Designing a minibinder against a strand edge of a bacterial lumazine-binding protein

The edge of a β-strand offers backbone hydrogen bonds to almost any partner strand, so a selective binder must also match the side chains around it. On this target, a bacterial lumazine-binding protein, the strand mixes hydrophobic and charged residues and lies beside a helix with nonpolar groups of its own. The chemical problem was to cover that greasy surface while accommodating the charges.

Target sequence: MSTDPRFSEIVAALGLYFDGLYHSDTEKLGQLFHPQAIYACGTEGSLTHMTMDAYLPMVAKRPSPASRDEPRSDRILSIEFAGPVTAFARAECAIGPKRFTDLLSFIRLDGRWRLIAKVFHFDLEAQAA

Starting minibinder, 79 residues: MDEKLVFAYKSLDGDRYDLVEVDEIEQEASASEEDLRELREAGKKLGATERQARKAFAALRRFGYSSPSEVAHIFFYLR

Modelled complex:
């Protein structure tokens, strides 16, 4: 097995991301996201764009998936690197009726990986009858 | 109990890893004793079953590898 410390580090970062979203843990998410990170989505036909000063408070205000005992469906689809300090991941997760496909860009700064861009699409899951 | 066994392997054409959830793979593939032993050993500390190893082998074959020794690969649990 080839050892690639970047791979293990990104898997760990994605674990923090998923746990942060599941528990609405903005301290954990704030440690992962770079302060200048962007949040962007066009799924509904217009741009939703937030800085971290807007996004993290929004996460803090909503009831967490954990508080609703929602099943976890977190999934990592792929992880790609460009040199030693740049990574891109495709991931999935769900919050309420929304199933997210996240395109996540990471940079490594000061010995740690920071999420610098969350660009995503969501679908609405059908409810059981 | 809520953890998923994941198998990850490096793509042929770049610095990219693809990841599959082992139990979602529907097909198993025949593997040589040596190849199956390699995958069983890679998953041993995680409690991966022989069936799960054959499913991981099927993923490698579908991706274009004939042996796990040709590619960096790892098992791990994702919550």
């Amino acid at each position: 097995m080839s050892t690639d410390p970047r791979f293990s580090e990104i898997v760990a970062a994605l674990g923090l991301y998923f746990d942060g979203l599941y528990h609405s843990d903005t301290e954990k998410l704030g440690q992962l996201f770079h302060p200048q990170a962007i949040y962007a989505c066009g799924t509904e036909g217009s741009l939703t764009h937030m800085t971290m000063d807007a996004y993290l408070p929004m996460v803090a205000k909503r009831p967490s998936p954990a508080s609703r005992d929602e099943p976890r469906s977190d999934r990592i689809l792929s992880i790609e690197f460009a040199g030693p300090v740049t990574a891109f991941a495709r991931a999935e997760c769900a919050i309420g009726p929304k199933r997210f496909t996240d395109l996540l860009s990471f940079i490594r700064l000061d010995g740690r990986w920071r999420l610098i861009a969350k660009v995503f699409h969501f679908d609405l899951e059908a409810q059981a009858a | 109990m809520d953890e998923k066994l994941v198998f990850a392997y490096k793509s042929l054409d770049g610095d990219r890893y693809d990841l599959v959830e082992v139990d979602e793979i529907e097909q198993e593939a025949s593997a040589s004793e040596e190849d199956l032993r390699e995958l069983r050993e890679a998953g041993k500390k995680l409690g991966a079953t022989e069936r799960q190893a054959r499913k991981a082998f099927a993923a490698l074959r579908r991706f274009g590898y004939s042996s796990p020794s040709e590619v960096a690969h790892i098992f791990f649990y994702l919550r």

Nothing was measured experimentally, and all structures and outcomes here are computational predictions.

In the starting model, the binder's second strand paired with the target's, with binder Asp15, Tyr17 and Leu19 making backbone hydrogen bonds to target Phe81, Ile79 and Leu77, respectively. Side chains from the binder's three strands gathered around Phe7 on the target helix. A script chose the replacements, and each design was built from and compared with the reference, meaning the best design so far.

The model indicated that A8G+D18A greatly weakened the interface, and no reliable binding arrangement emerged. Binder Ala8, in the first strand, had rested against target Phe7, while binder Asp18 only grazed target Leu77 and Ser78. Glycine removes the methyl group and makes a strand more flexible, a plausible cause, although the replacements were not tested separately.

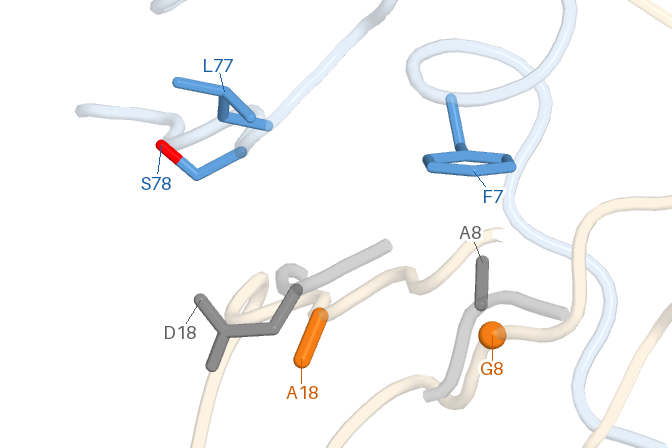
A8G and D18A overlaid on the reference pose near target Phe7, Leu77 and Ser78, with old side chains gray, new ones orange and target residues blue. Here and below, any dashes link polar atoms that lie close in one sampled model; the text follows the consensus of the predictions, so the two can differ.

Relative to the reference, R16Y+Y17R+L19M was predicted to strongly disfavor complex formation. Binder Arg16 had lain against target Glu80, and binder Tyr17 and Leu19 had covered target Phe7 and adjoining strand residues. The variant could not be placed with confidence, perhaps because arginine at position 17 brought a charge to an aromatic patch.

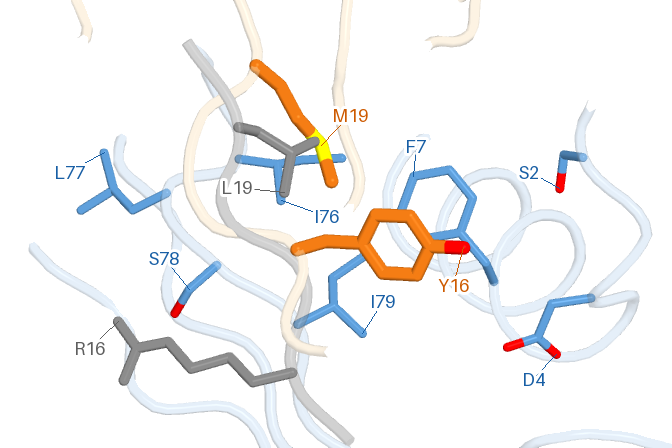
L19M and R16Y with target Ser2, Asp4, Phe7 and Ile76 through Ile79.

Against the target, the K4E+R16K+L19V form was computed to perform on a par with the reference, and it was not kept. Binder Glu4 lost lysine's hydrogen bond to the backbone of target Asp74, while binder Lys16 still met target Glu80. Binder Val19 reached less of the strand but retained target Phe7, Ile76 and the backbone bond to Leu77, suggesting that a smaller aliphatic residue could suffice in this combination.

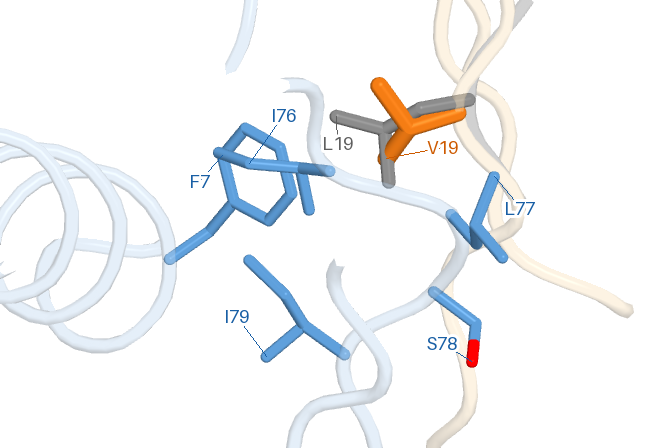
L19V beside target Phe7 and Ile76 through Ile79.

According to the model, Y17K+D18E+L19A made the interface much weaker, leaving no dependable complex. Binder Tyr17 had hydrogen-bonded to target Asp4 and laid its ring against target Phe7 and Phe81. Lysine lacks that flat face, and alanine at binder position 19 has little of leucine's reach, so together they probably stripped away central hydrophobic packing.

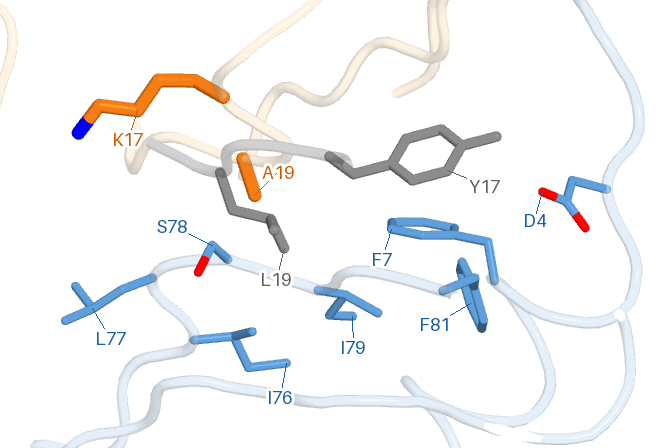
Y17K and L19A superimposed on the reference pose, with target residues including Asp4, Phe7, Ile76 and Phe81.

Compared with the reference, E24V+A72M+F76D seemed in the calculations to disfavor binding heavily, and the binder's placement became uncertain. Binder Glu24 had formed a salt bridge with target Arg75, binder Phe76 had touched target Phe7 and Val11, and binder Ala72 had no regular partner. Either losing the ion pair or placing a carboxylate near the nonpolar helix face could have been responsible.

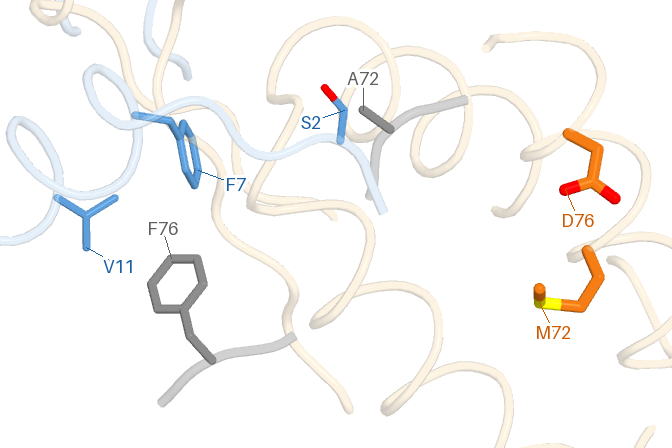
F76D and A72M laid over the reference pose near target Ser2, Phe7 and Val11.

The L46V+P68V form was predicted to perform better against the target and became the reference. Neither binder position, 46 in the first helix or 68 in a loop, made lasting target contact before or after. Elsewhere, binder Phe75 gained target Met1, Ser2 and Phe7, while binder Ile74 left target Met1 and binder Phe76 left target Phe7. The replacements may have acted indirectly, by resettling the third strand.

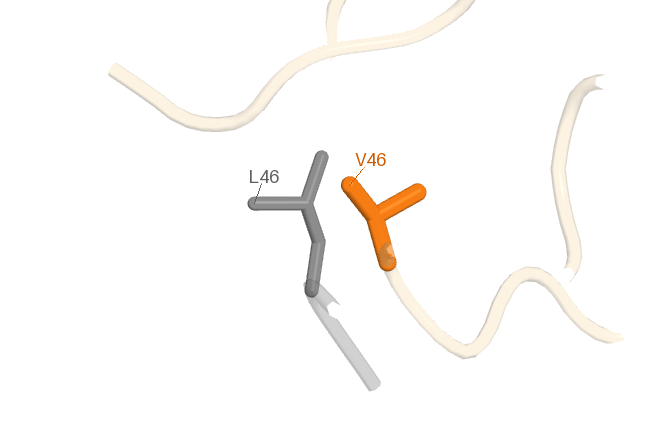
L46V, with no target residue near enough to be drawn.

In the model, V20P+Y77R sharply weakened the interface, and no convincing pose remained. Binder Tyr77 had leaned on target Phe7, whereas binder Val20 had no persistent target contact. Proline lacks the amide hydrogen used in sheet pairing and may have distorted the second strand, while arginine exchanged an aromatic contact for a charge.

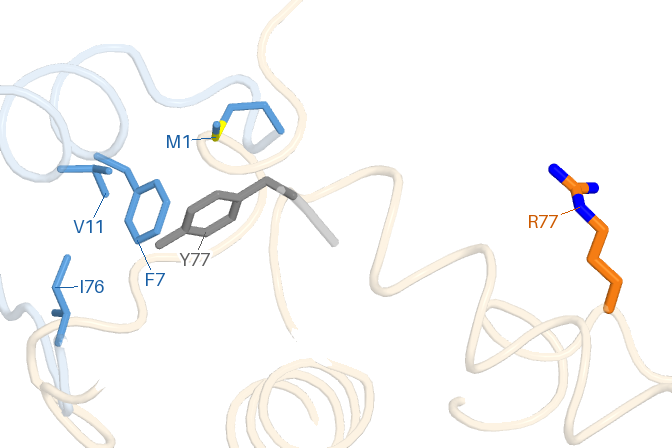
Y77R overlaid on the reference pose among target Met1, Phe7, Val11 and Ile76.

Relative to the reference, R16F+F76R made predicted complex formation far less favorable, with no trustworthy arrangement. Binder Arg16 had contacted target Glu80, and phenylalanine removed a positive charge beside that acid. Binder Phe76 now only brushed target Met1, so any harm from arginine there more likely came from its own charge or shape than from a lost target contact.

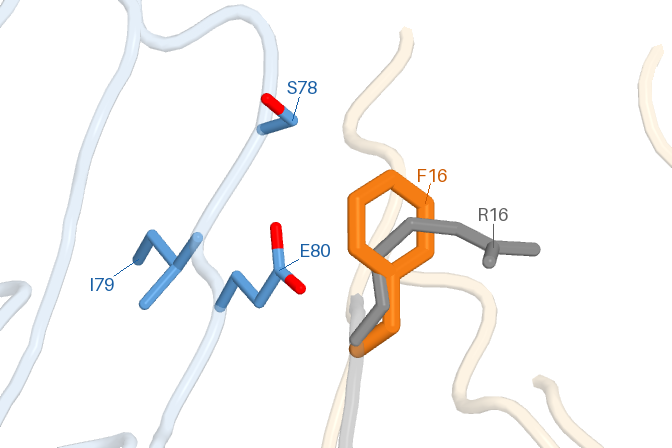
R16F beside target Ser78, Ile79 and Glu80.

The A8Q+L19F+Y77R form performed far worse than the reference in the prediction, which could not settle its position. Binder Ala8 had lightly touched target Phe7, and binder Leu19 and Tyr77 had packed against the same ring. Larger residues at positions 8 and 19 may have crowded it, though Y77R had already appeared in another poorly performing design.

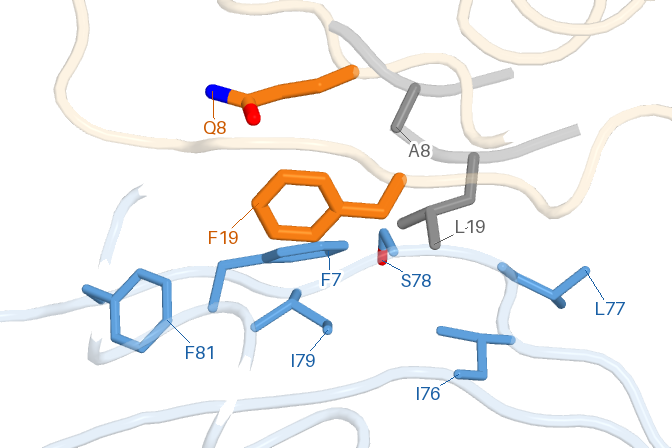
L19F and A8Q with target Phe7, Ile76 through Ile79, and Phe81.

The model suggested that L19I+F75I+R79E weakened the interface. Binder Ile19 kept all of leucine's partners, but binder Ile75 held only target Phe7, giving up Met1 and Ser2. Binder Arg79 had made a salt bridge with target Asp74 and a hydrogen bond to its backbone, and glutamate lost both. The contacts therefore pointed toward positions 75 and 79, without separating them.

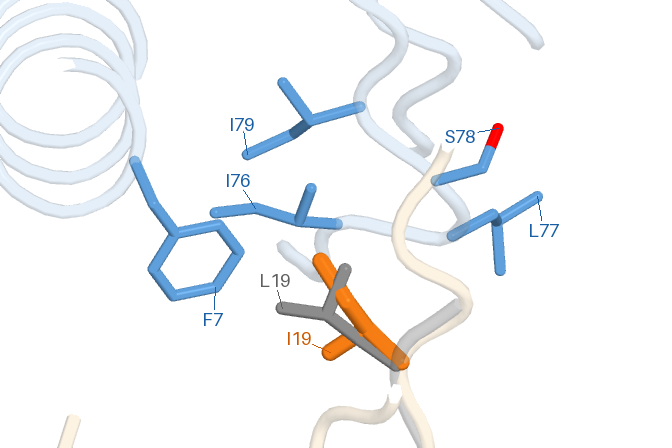
L19I against target Phe7 and Ile76 through Ile79.

Set beside the reference, D13S+E38L+A59L was expected to disfavor complex formation. These binder positions, in a loop and two helices, made no consistent target contact in either form. Binder Phe75 lost target Met1 while binder Ala8 gained packing against target Phe7, small shifts that did not clearly explain the result.

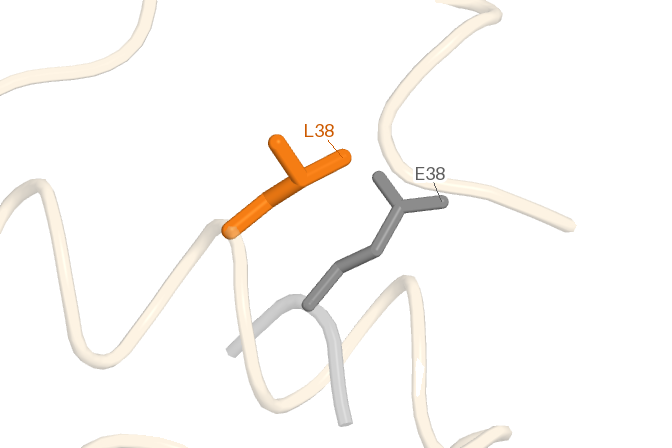
E38L, with no target residue within drawing distance.

Against the target, the D15Y+L19S form fared far worse in the calculations and had no well-defined binding mode. Binder Asp15, in a loop, had formed a salt bridge with target Arg6 and contacted target Phe81. Tyrosine removed that charge, while serine at binder position 19 offered a small polar group to target Phe7 and Ile76, probably a poor substitute for leucine.

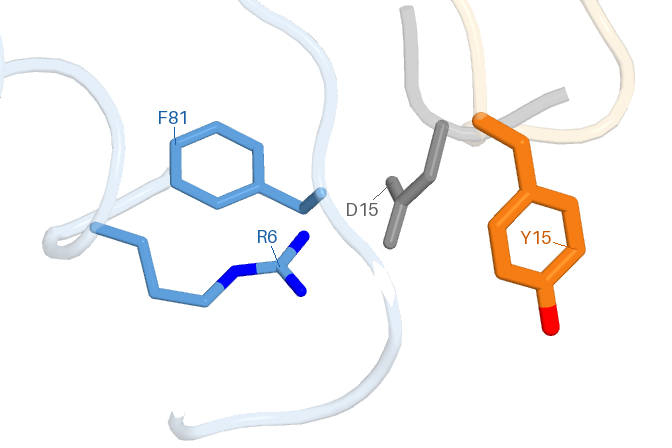
D15Y superimposed on the reference pose near target Arg6 and Phe81.

The model found that D15N+Y77F+R79Q left the interface about as strong, and the reference stayed. Binder Asn15 kept the backbone bond to target Phe81, and binder Phe77 still met target Phe7. The salt bridges to target Arg6 and Asp74 disappeared, suggesting that neither was essential, although relief of the repulsion between binder Asp15 and target Asp4 may have compensated.

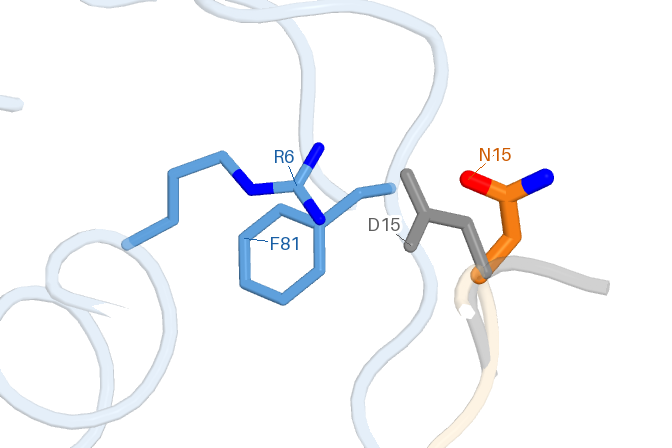
D15N with target Arg6 and Phe81.

Relative to the reference, L19V+E21H+Y77F seemed to disfavor the modelled complex. Binder Val19 kept its backbone bond but lost target Phe7, Ser78 and Ile79, and binder Arg79 lost its bond to the backbone of target Asp74. Binder His21 settled against target Arg75, and binder Phe77 added target Val11 and Ile76. Valine had retained target Phe7 when it was tolerated earlier, so losing that contact may have mattered here.

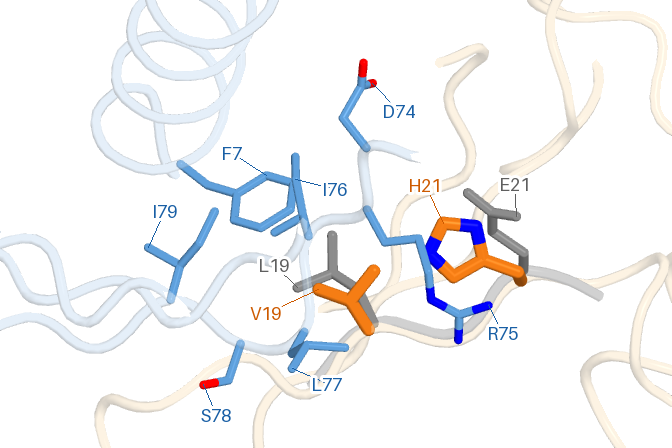
L19V and E21H with target Phe7 and Asp74 through Ile79.

The Y9F+A72Y+F76M form was predicted to perform far better and became the reference, carrying L46V+P68V with it. In the binder's third strand, Tyr72 reached target Met1, which alanine had not, and Met76 lay against target Phe7, where phenylalanine had merely grazed target Met1. Binder Phe9, like the tyrosine before it, had no stable target contact. Binder Ala8 and Arg16 gained packing against target Phe7 and Ser78, respectively, while binder Asp15 lost its salt bridge. Flexible methionine and the added ring may have improved the nonpolar fit, but the gain belonged to all three replacements together.

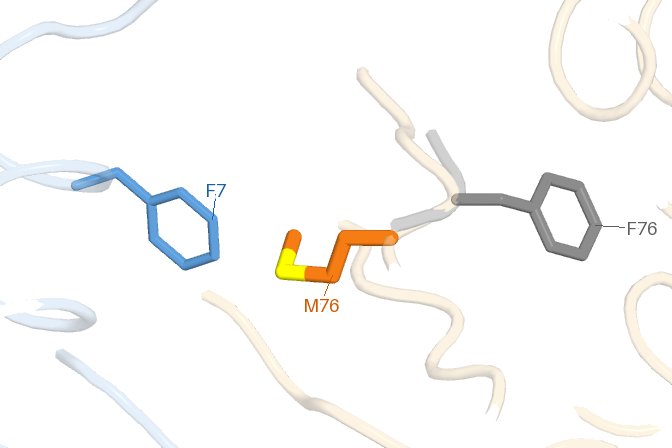
F76M beside target Phe7.

By the model's account, K4E+E21M weakened the interface. Binder Glu4 again lost the hydrogen bond to the backbone of target Asp74, and binder Met21 touched target Arg75 without glutamate's salt bridge. Binder Ala8 and Met76 also slipped off target Phe7. Since K4E had been tolerated in another combination, the missing ion pair was a reasonable but unproven suspect.

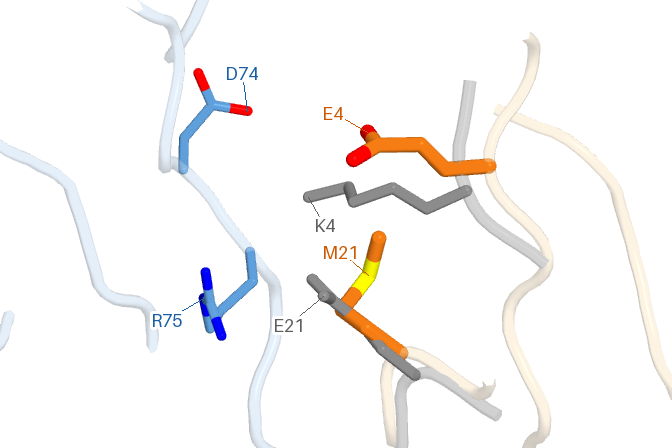
E21M and K4E near target Asp74 and Arg75.

Compared with the reference, Q27R+V46L+M76F was computed to disfavor complex formation strongly. Binder positions 27 and 46 remained out of contact, and binder Phe76 touched target Phe7 as methionine had. Binder Arg16 lost target Ser78, yet salt bridges formed to target Arg6 and Glu80, so the contacts explained little. Two replacements undid parts of the earlier gains, hinting that binder Val46, Met76 or both were useful.

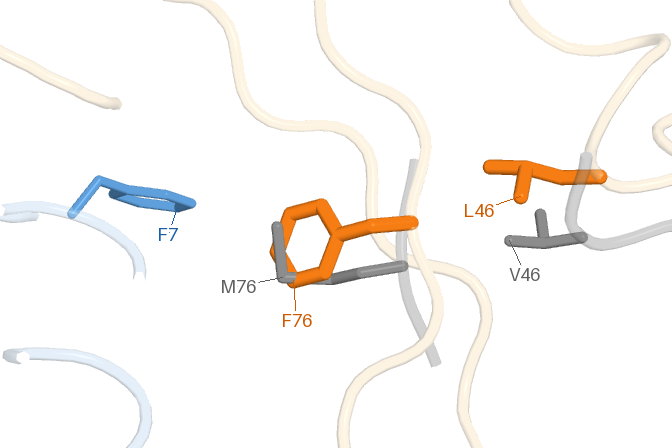
M76F and V46L, shown with target Phe7.

Against the target, the Y17R+Y72R form did far worse in the prediction and could not be positioned reliably. Binder Tyr17 had engaged target Asp4, Phe7 and Phe81, and binder Tyr72 had covered target Met1. Arginine is costly to remove from water and probably suited these largely nonpolar surfaces poorly, consistent with the earlier basic residues at position 17.

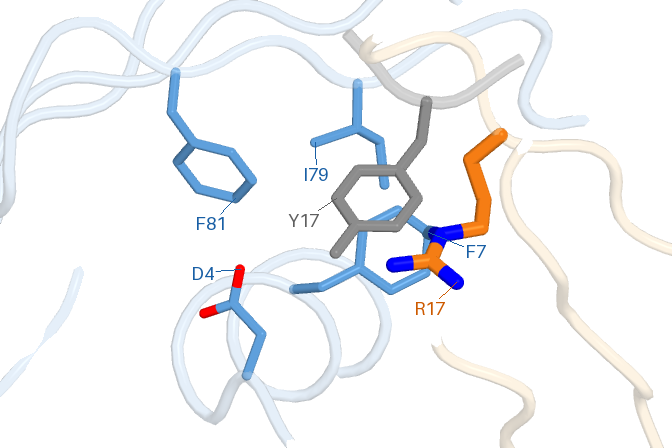
Y17R with target Asp4, Phe7, Ile79 and Phe81.

The model indicated that K4F+A8I+E21I severely weakened the interface, yielding no credible complex. Binder Lys4 and Glu21 had made polar bonds to target Asp74 and Arg75, which hydrocarbon side chains cannot reproduce. Isoleucine may also have been too bulky for the space binder Ala8 occupied beside target Phe7.

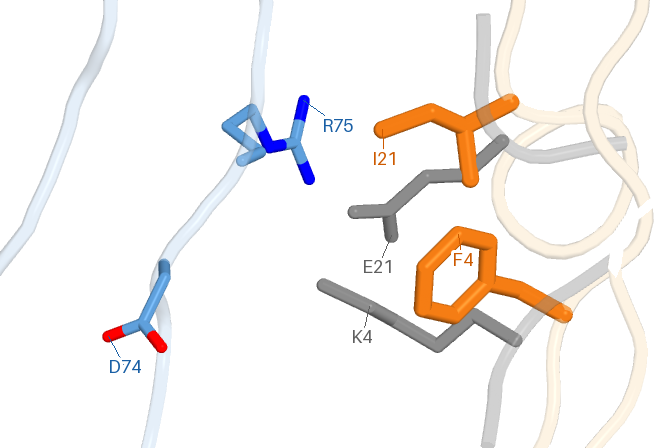
E21I and K4F laid over the reference pose near target Asp74 and Arg75.

The best design overall was Y9F+L46V+P68V+A72Y+F76M, which had a confidently modelled interface and was predicted to bind far better than the start.

Its sequence: MDEKLVFAFKSLDGDRYDLVEVDEIEQEASASEEDLRELREAGKKVGATERQARKAFAALRRFGYSSVSEVYHIFMYLR

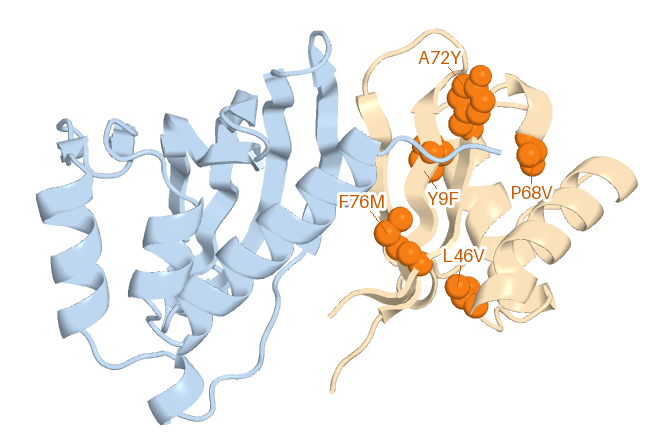
The whole final complex, with the target pale blue, the binder pale orange and side chains that differ from the start as orange spheres.

The predictions favored a binder that paired its backbone with target Leu77, Ile79 and Phe81 and surrounded target Phe7 with well-fitted nonpolar groups. On the binder, that meant an aromatic tyrosine at 17, a small alanine at 8 and a medium aliphatic residue at 19, with leucine the most dependable. The best third strand offered Tyr72, Met76 and Leu78 to target Met1, Phe7 and Val11, respectively, with possible indirect help from binder Val46 and Val68. At the rim, the favored design kept binder Glu21 and Glu24 beside target Arg75, whereas salt bridges to target Arg6 and Asp74 appeared dispensable.

Because replacements always came in groups, preferences at single positions remained inferences. The predictions went strongly against designs with a charge at binder position 17, 76 or 77, glycine or a larger residue in place of Ala8, a very small or aromatic residue at 19, or proline in the pairing strand.